Editing an antibody Fv against a Pseudomonas HU protein

The target was an HU family DNA-binding protein from Pseudomonas.

Target sequence: MNKKELVSSVAKIANVEQKKARLVLDTLLECISTALVNGQKVTLVNFGTFESKQRAPRKGRNPRTGDIVHIPGVQGAKFTAGKGLKVTINS

Starting Fv, numbered sequentially along each chain: VH: QVQLVQSGAEVKKPGSSVKVSCKASGGTFSKYAVSWVRQAPGQGLEWMGGIEPDYDFTNYAQKFQGRVTITADESTSTAYMELSSLRSEDTAVYYCARNSGRLLHYGMAVWGQGTTVTVSS VL: QSVLTQPPSVSEAPRQRVTISCSGSSSIMGNGALNWYQQLPGKAPKLLIYYNKKRPSGVSDRFSGSKSGTSASLAISGLQSEDEADYYCAAFDYDLSEHVFGGGTQLTVL

Here is the predicted structure of the unmutated complex.
């Protein structure tokens, strides 16, 4: 299921126009993105938590040559399923 | 390269209306929100509102609600801002700006050259 | 009156570093992404910084942004005469559903 299919399902179930459902979904994703950029978590009760994770710079090795390589740190996004979602998946 | 070219300077009388155009060249017009920002002489920047053509959605700053109308014509890649019931304090440079994406939440990445509107009796 | 507060002016010598502050309420600074705009005399504004610290393509790495809590800064290193301009912080205010600009800071390079 991709974003277009999800939007279509939401629009049908909620009885709203496709354009409006797409606007709401895109705005929701932007709000989550902005919160993570600000170092905040987004917690959806009974569903899960979005948060930003910093990965530190480190040294590794090229497996072919054995040379040391520098692996730069990055910012990542993480989703952790909440209790309600885990229960639903396992029902 | 995206450029925004605005219509020319206008001199208006109090109580009248002005409509400023903003033509986008290059790129896909409907993929981007368009904002309107004004700057009175010697003053700072003031967001007036904008349009998200991809969503058929328009949002106006509270200060201008009821006096401003923002539209877009995708066939000509042109956005419009109309301000009615003009007063002398509406004398300003009016900018269109393309937001960096399809939502008005994004920053204003590309700016037109500005249109001077003078309101005088 | 602006809900984002900037000093009205700053000055610094060529090749030095200057910072421009921006502060506001938690509804703007805590929830919104902060942008910075440069406006050269007689010109349209130009986006320098978005998402608090990111630079658009073509913006020199002499410009950097930071934000912590309700305070933010634009830093300009290696000052040049071409940097003389007005600088505006801005954010989308989620309570008002509109972009809000600071009052602007006039930078002079002495």

Every structure and binding outcome here came from computation, and none was measured.

The first mutant combined light G30R and G32S. Both glycines had made backbone hydrogen bonds to target N38, and light G30 another to target Q40. The pair was predicted to bind more tightly and became the running best. Both bonds to N38 survived and the arginine lay against Q40, although heavy Y106 lost a hydrogen bond to target E30. The added side-chain contact may have helped, but neither edit was tried alone.

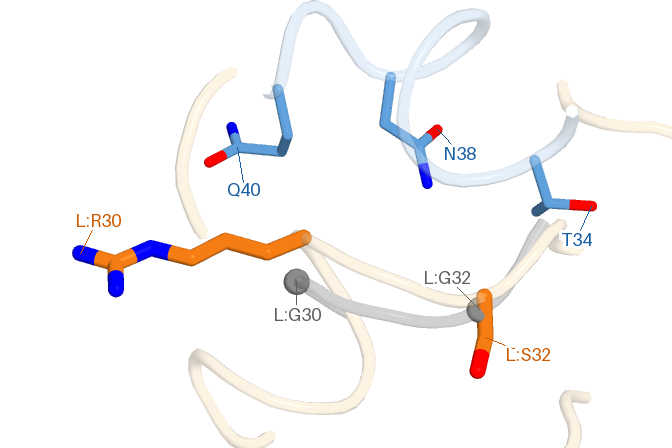
Light G30R and G32S near target T34, N38 and Q40, with old side chains gray, new ones orange and target residues blue. The close-ups each come from a single predicted structure, whose polar contacts are dashed; the description keeps to bonds found in a majority of the models.

Next came light Y51S, at a tyrosine resting on target V37. The calculation disfavored it. Serine scarcely reached the valine, which suggested that the ring had provided useful cover for this nonpolar side chain.

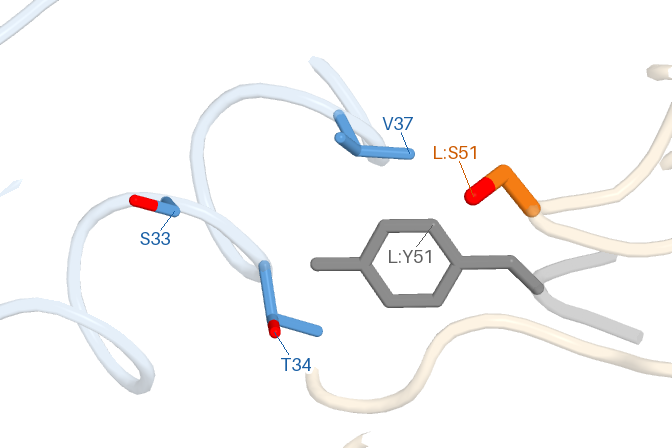
Light Y51S beside target S33, T34 and V37.

The third mutant carried heavy E52A, D54E and S100Q. Of these, only D54 had steadily engaged the target, through a salt bridge and a backbone hydrogen bond to R22. The mutant was favored by the calculation, and all three edits were carried forward. Glutamate preserved both interactions, while the other two positions still made no lasting contact. The longer acid may have suited R22, but the contacts did not explain the gain.

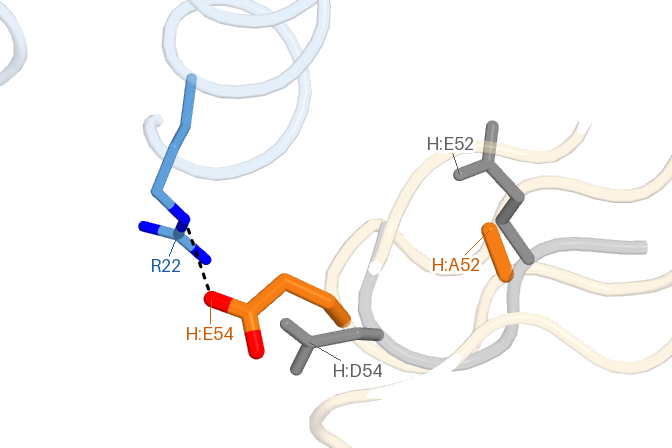
Heavy D54E and E52A with target R22.

Heavy L103F was then tried with light R30T and N31D. The leucine had nestled against target D26 and E30, the arginine had contacted target N38 and Q40, and the asparagine had only grazed the target. Predicted binding was far weaker. The model could not place the antibody reliably, so there were no new contacts to interpret.

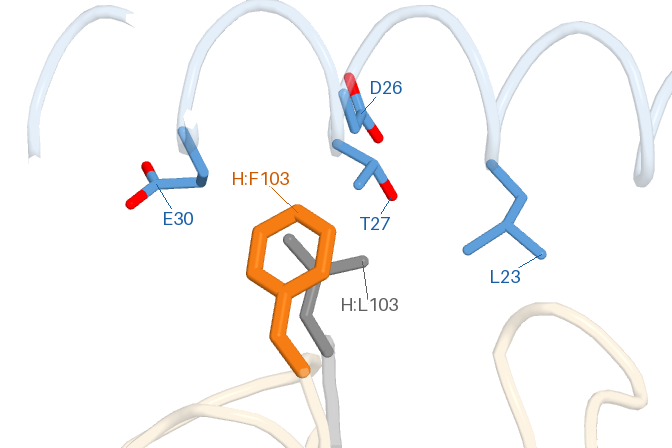
Heavy L103F among target L23, D26, T27 and E30.

Heavy E54W and light N52M replaced the salt bridge partner of target R22 and a hydrogen bond partner of target N38. This mutant was predicted to bind more weakly. Tryptophan leaned on R22 and kept the backbone bond, while methionine met target V37. Light Y51 lost its contact with V37, and light R30 its bond to target Q40. Nonpolar contact apparently did not repay the lost polar interactions.

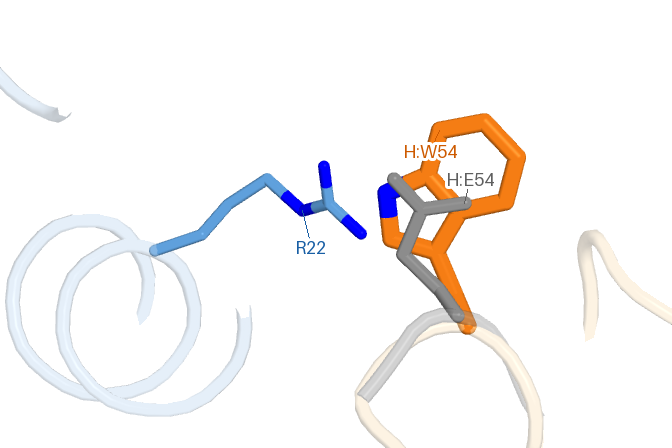
Heavy E54W beside target R22.

Light R30Y changed the arginine that lay against target Q40 and made backbone hydrogen bonds to it and to N38. Predicted binding was about the same, and the running best stood. Tyrosine retained only the bond to N38, suggesting that the Q40 contacts mattered little.

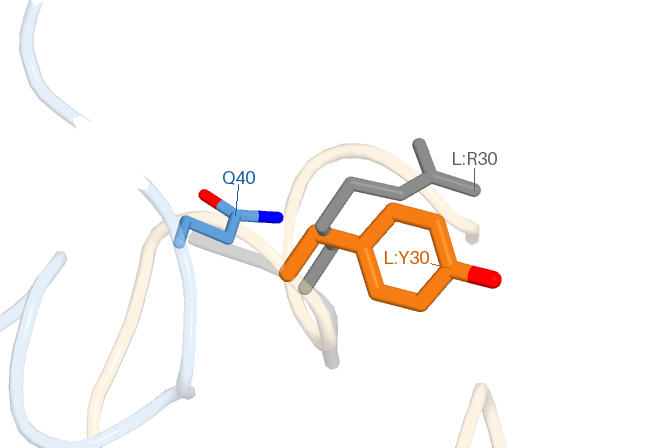
Light R30Y beside target Q40.

The seventh mutant joined heavy F57Q and R102Y with light N52Y. The phenylalanine had rested on target L23, the arginine had brushed target D26, and the asparagine had bonded to target N38. The calculation strongly disfavored it. Glutamine still touched L23, while heavy Y102 found no steady partner. Light Y52 left N38 to lie against target V37 and bond to its backbone. Light Y51 gained contact with target T34, and light R30 lost its Q40 bond. Losing the N38 bond or setting a polar group against leucine could each have been costly.

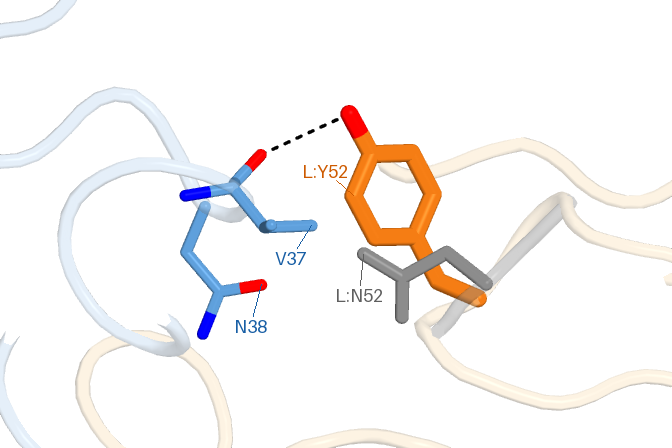
Light N52Y with target V37 and N38.

Heavy V34Y came with light R30E and H99W. Only the arginine had been in steady contact, with target N38 and Q40. The calculation showed no real preference, and the edits were not kept. Glutamate held both backbone bonds, and neither new aromatic residue engaged the target. Such bonds need no particular side chain, which probably explained the tolerance of a reversed charge.

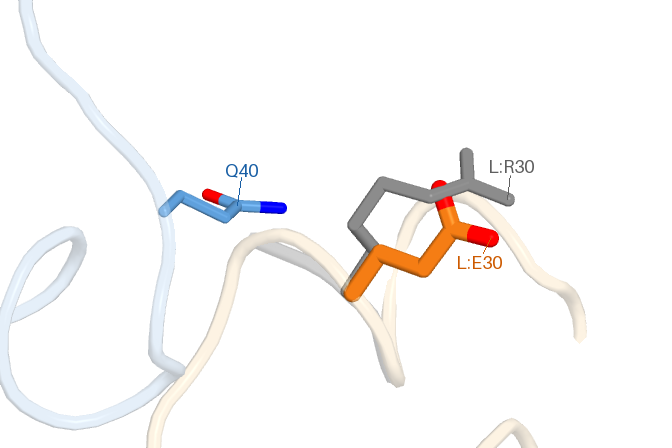
Light R30E beside target Q40.

Light R30D, on its own, replaced the same partner of target N38 and Q40. Predicted affinity hardly moved, so arginine stayed. Aspartate made both backbone bonds, more direct evidence that positive charge was dispensable here.

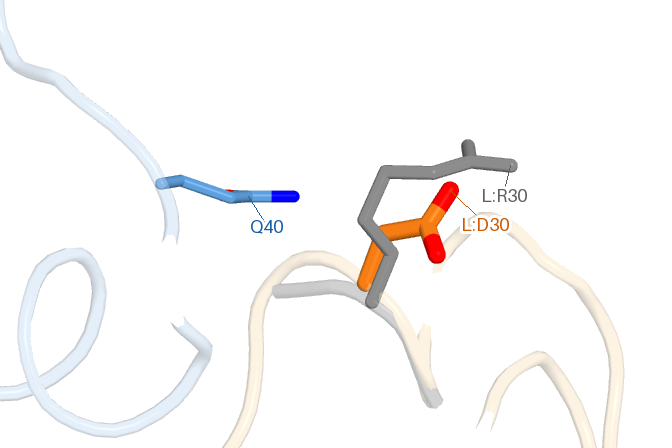
Light R30D beside target Q40.

The tenth mutant paired heavy R102Y with light Y51N. The arginine had skimmed target D26, while in this running best the tyrosine lay against target E30 and V37 and hydrogen bonded to E30. The pair was predicted to bind more weakly. Heavy Y102 made no stable contact, and asparagine only grazed V37. Heavy Y106 regained its bond to E30, while light R30 lost its bond to Q40. As with serine, a short side chain seemed unable to do the ring's work.

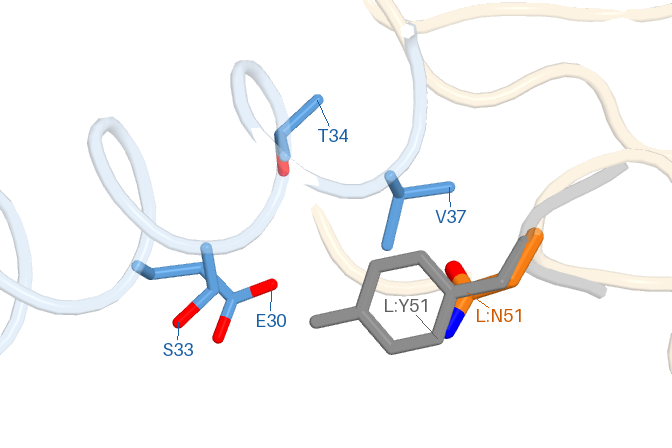
Light Y51N among target E30, S33, T34 and V37.

Heavy Y55F was also combined with heavy R102Y. Y55 had lain across target R22, L23 and D26 and hydrogen bonded to D26, which R102 touched lightly. This mutant was predicted to bind far more weakly. Phenylalanine kept R22 and L23 but lost D26, and Y102 remained marginal. Heavy L103 also left target E30, and light R30 lost its Q40 bond. The missing hydroxyl was a plausible cause, though R102Y was never tested alone.

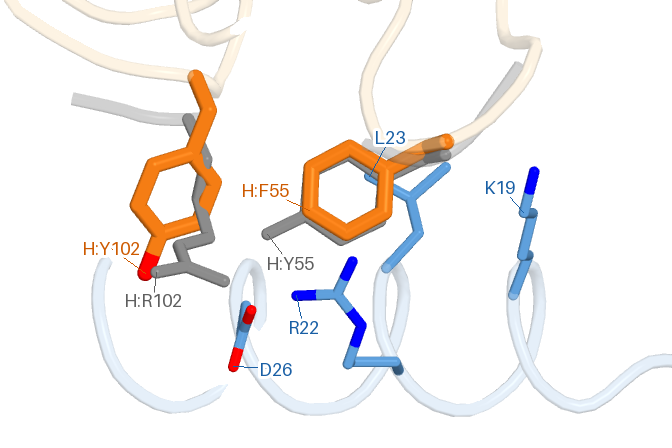
Heavy Y55F and R102Y near target K19, R22, L23 and D26.

Light Y51F and N52S altered neighbors that had hydrogen bonded to target E30 and N38, respectively. The calculation went strongly against them. Phenylalanine still covered target V37 but lost E30, and serine made no steady contact. A ring alone was apparently not enough, although the costs of the two lost bonds could not be separated.

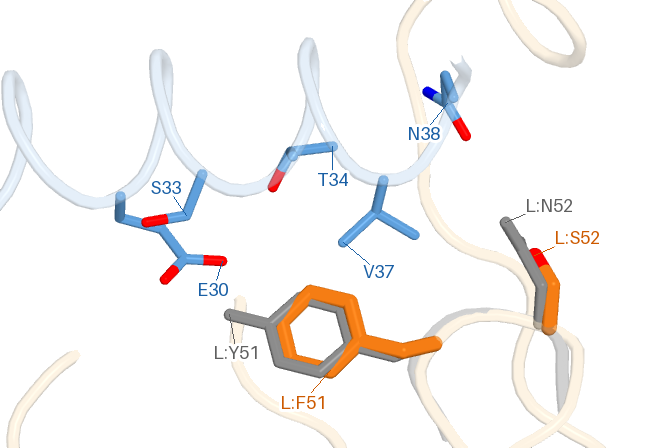
Light Y51F and N52S near target E30, S33, T34, V37 and N38.

Heavy H105N and light R30M followed, at a histidine just reaching target T27 and the arginine contacting target N38 and Q40. Modelled binding was essentially unchanged, and neither edit was retained. Asparagine only brushed target E30, and methionine kept both backbone bonds, so little of importance seemed to have been exchanged.

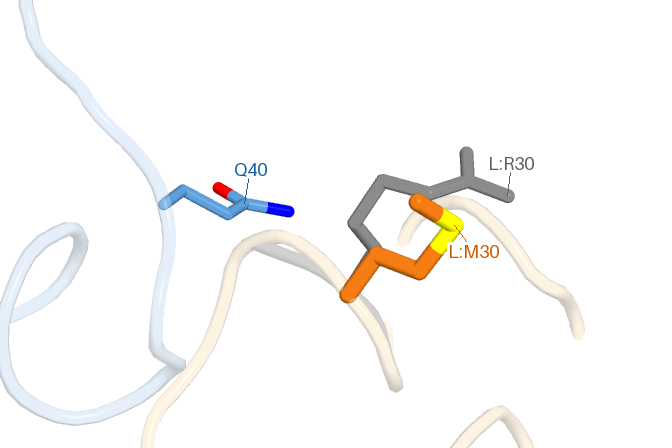
Light R30M beside target Q40.

The fourteenth mutant carried heavy E54L with light S32R and A33G. The glutamate had paired with target R22, the serine had made a backbone bond to target N38, and the alanine had skimmed target T34 and N38. It was predicted to bind far more weakly, and no dependable arrangement emerged. Leucine cannot form a salt bridge and arginine might have crowded the loop, but these explanations remained guesses.

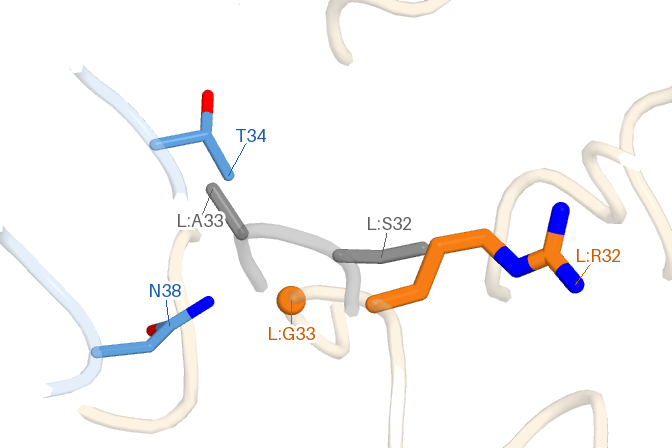
Light S32R and A33G with target T34 and N38.

Heavy H105M changed only the histidine that grazed target T27. It was favored by the calculation and became the running best. Methionine settled against target E30, and light Y94 gained a contact with target C31. A flexible, nonpolar chain probably fitted along the glutamate's carbon stem better than histidine or asparagine had.

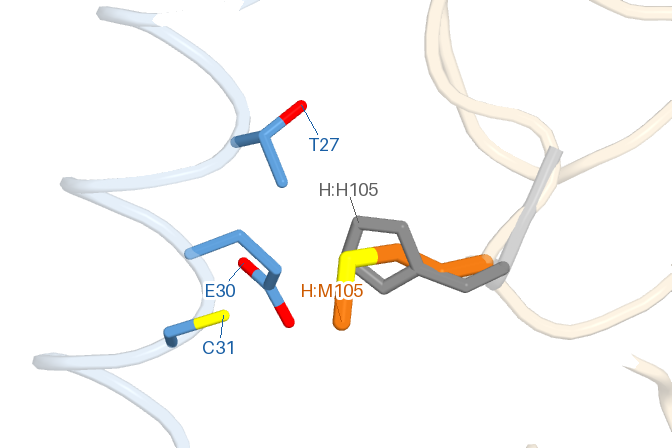
Heavy H105M among target T27, E30 and C31.

Heavy Y55W and D56E were then combined with light Y51G. Heavy Y55 had engaged target R22, L23 and D26, heavy D56 had brushed target K19, and light Y51 had held target E30 and V37. The calculation strongly disfavored this mutant. Its placement was too uncertain to read, though replacing both hydrogen-bonding tyrosines was a likely burden.

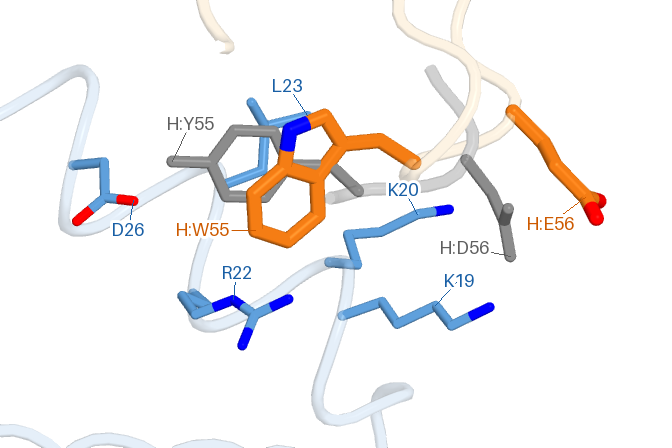
Heavy Y55W and D56E near target K19, K20, R22, L23 and D26.

The overall best design carried heavy E52A, D54E, S100Q and H105M with light G30R and G32S. It was predicted to bind far more tightly than the start, with a confidently modelled interface.

Final sequence: VH: QVQLVQSGAEVKKPGSSVKVSCKASGGTFSKYAVSWVRQAPGQGLEWMGGIAPEYDFTNYAQKFQGRVTITADESTSTAYMELSSLRSEDTAVYYCARNQGRLLMYGMAVWGQGTTVTVSS VL: QSVLTQPPSVSEAPRQRVTISCSGSSSIMRNSALNWYQQLPGKAPKLLIYYNKKRPSGVSDRFSGSKSGTSASLAISGLQSEDEADYYCAAFDYDLSEHVFGGGTQLTVL

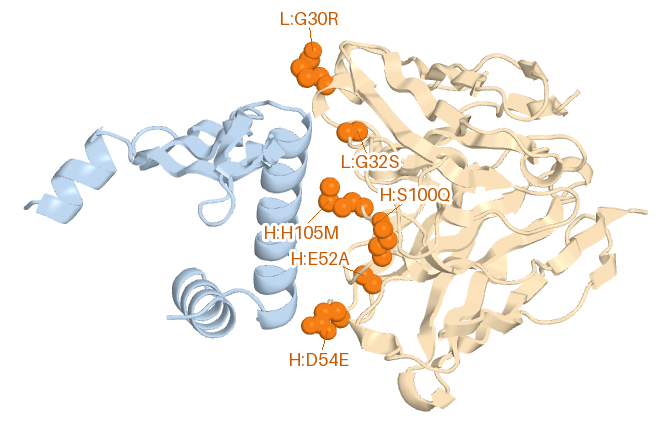
The final complex, with the target pale blue, the binder pale orange and side chains that differ from the start as orange spheres.

Taken together, the predictions favored an acid at heavy 54 for target R22, and tyrosines at heavy 55 and light 51, their rings covering target L23 and V37 and their hydroxyls reaching target D26 and E30. Between these, the preferred design laid nonpolar heavy F57, L103 and M105 along the target's helical surface. Target N38 was held by light N52 and K67 and by backbone bonds from light 30 and 32, with light 30 accepting very different side chains. The calculation disfavored mutants that shortened light Y51, removed either tyrosine's hydroxyl, or gave up the acid at heavy 54 or the asparagine at light 52, although most of those warnings came from combined edits.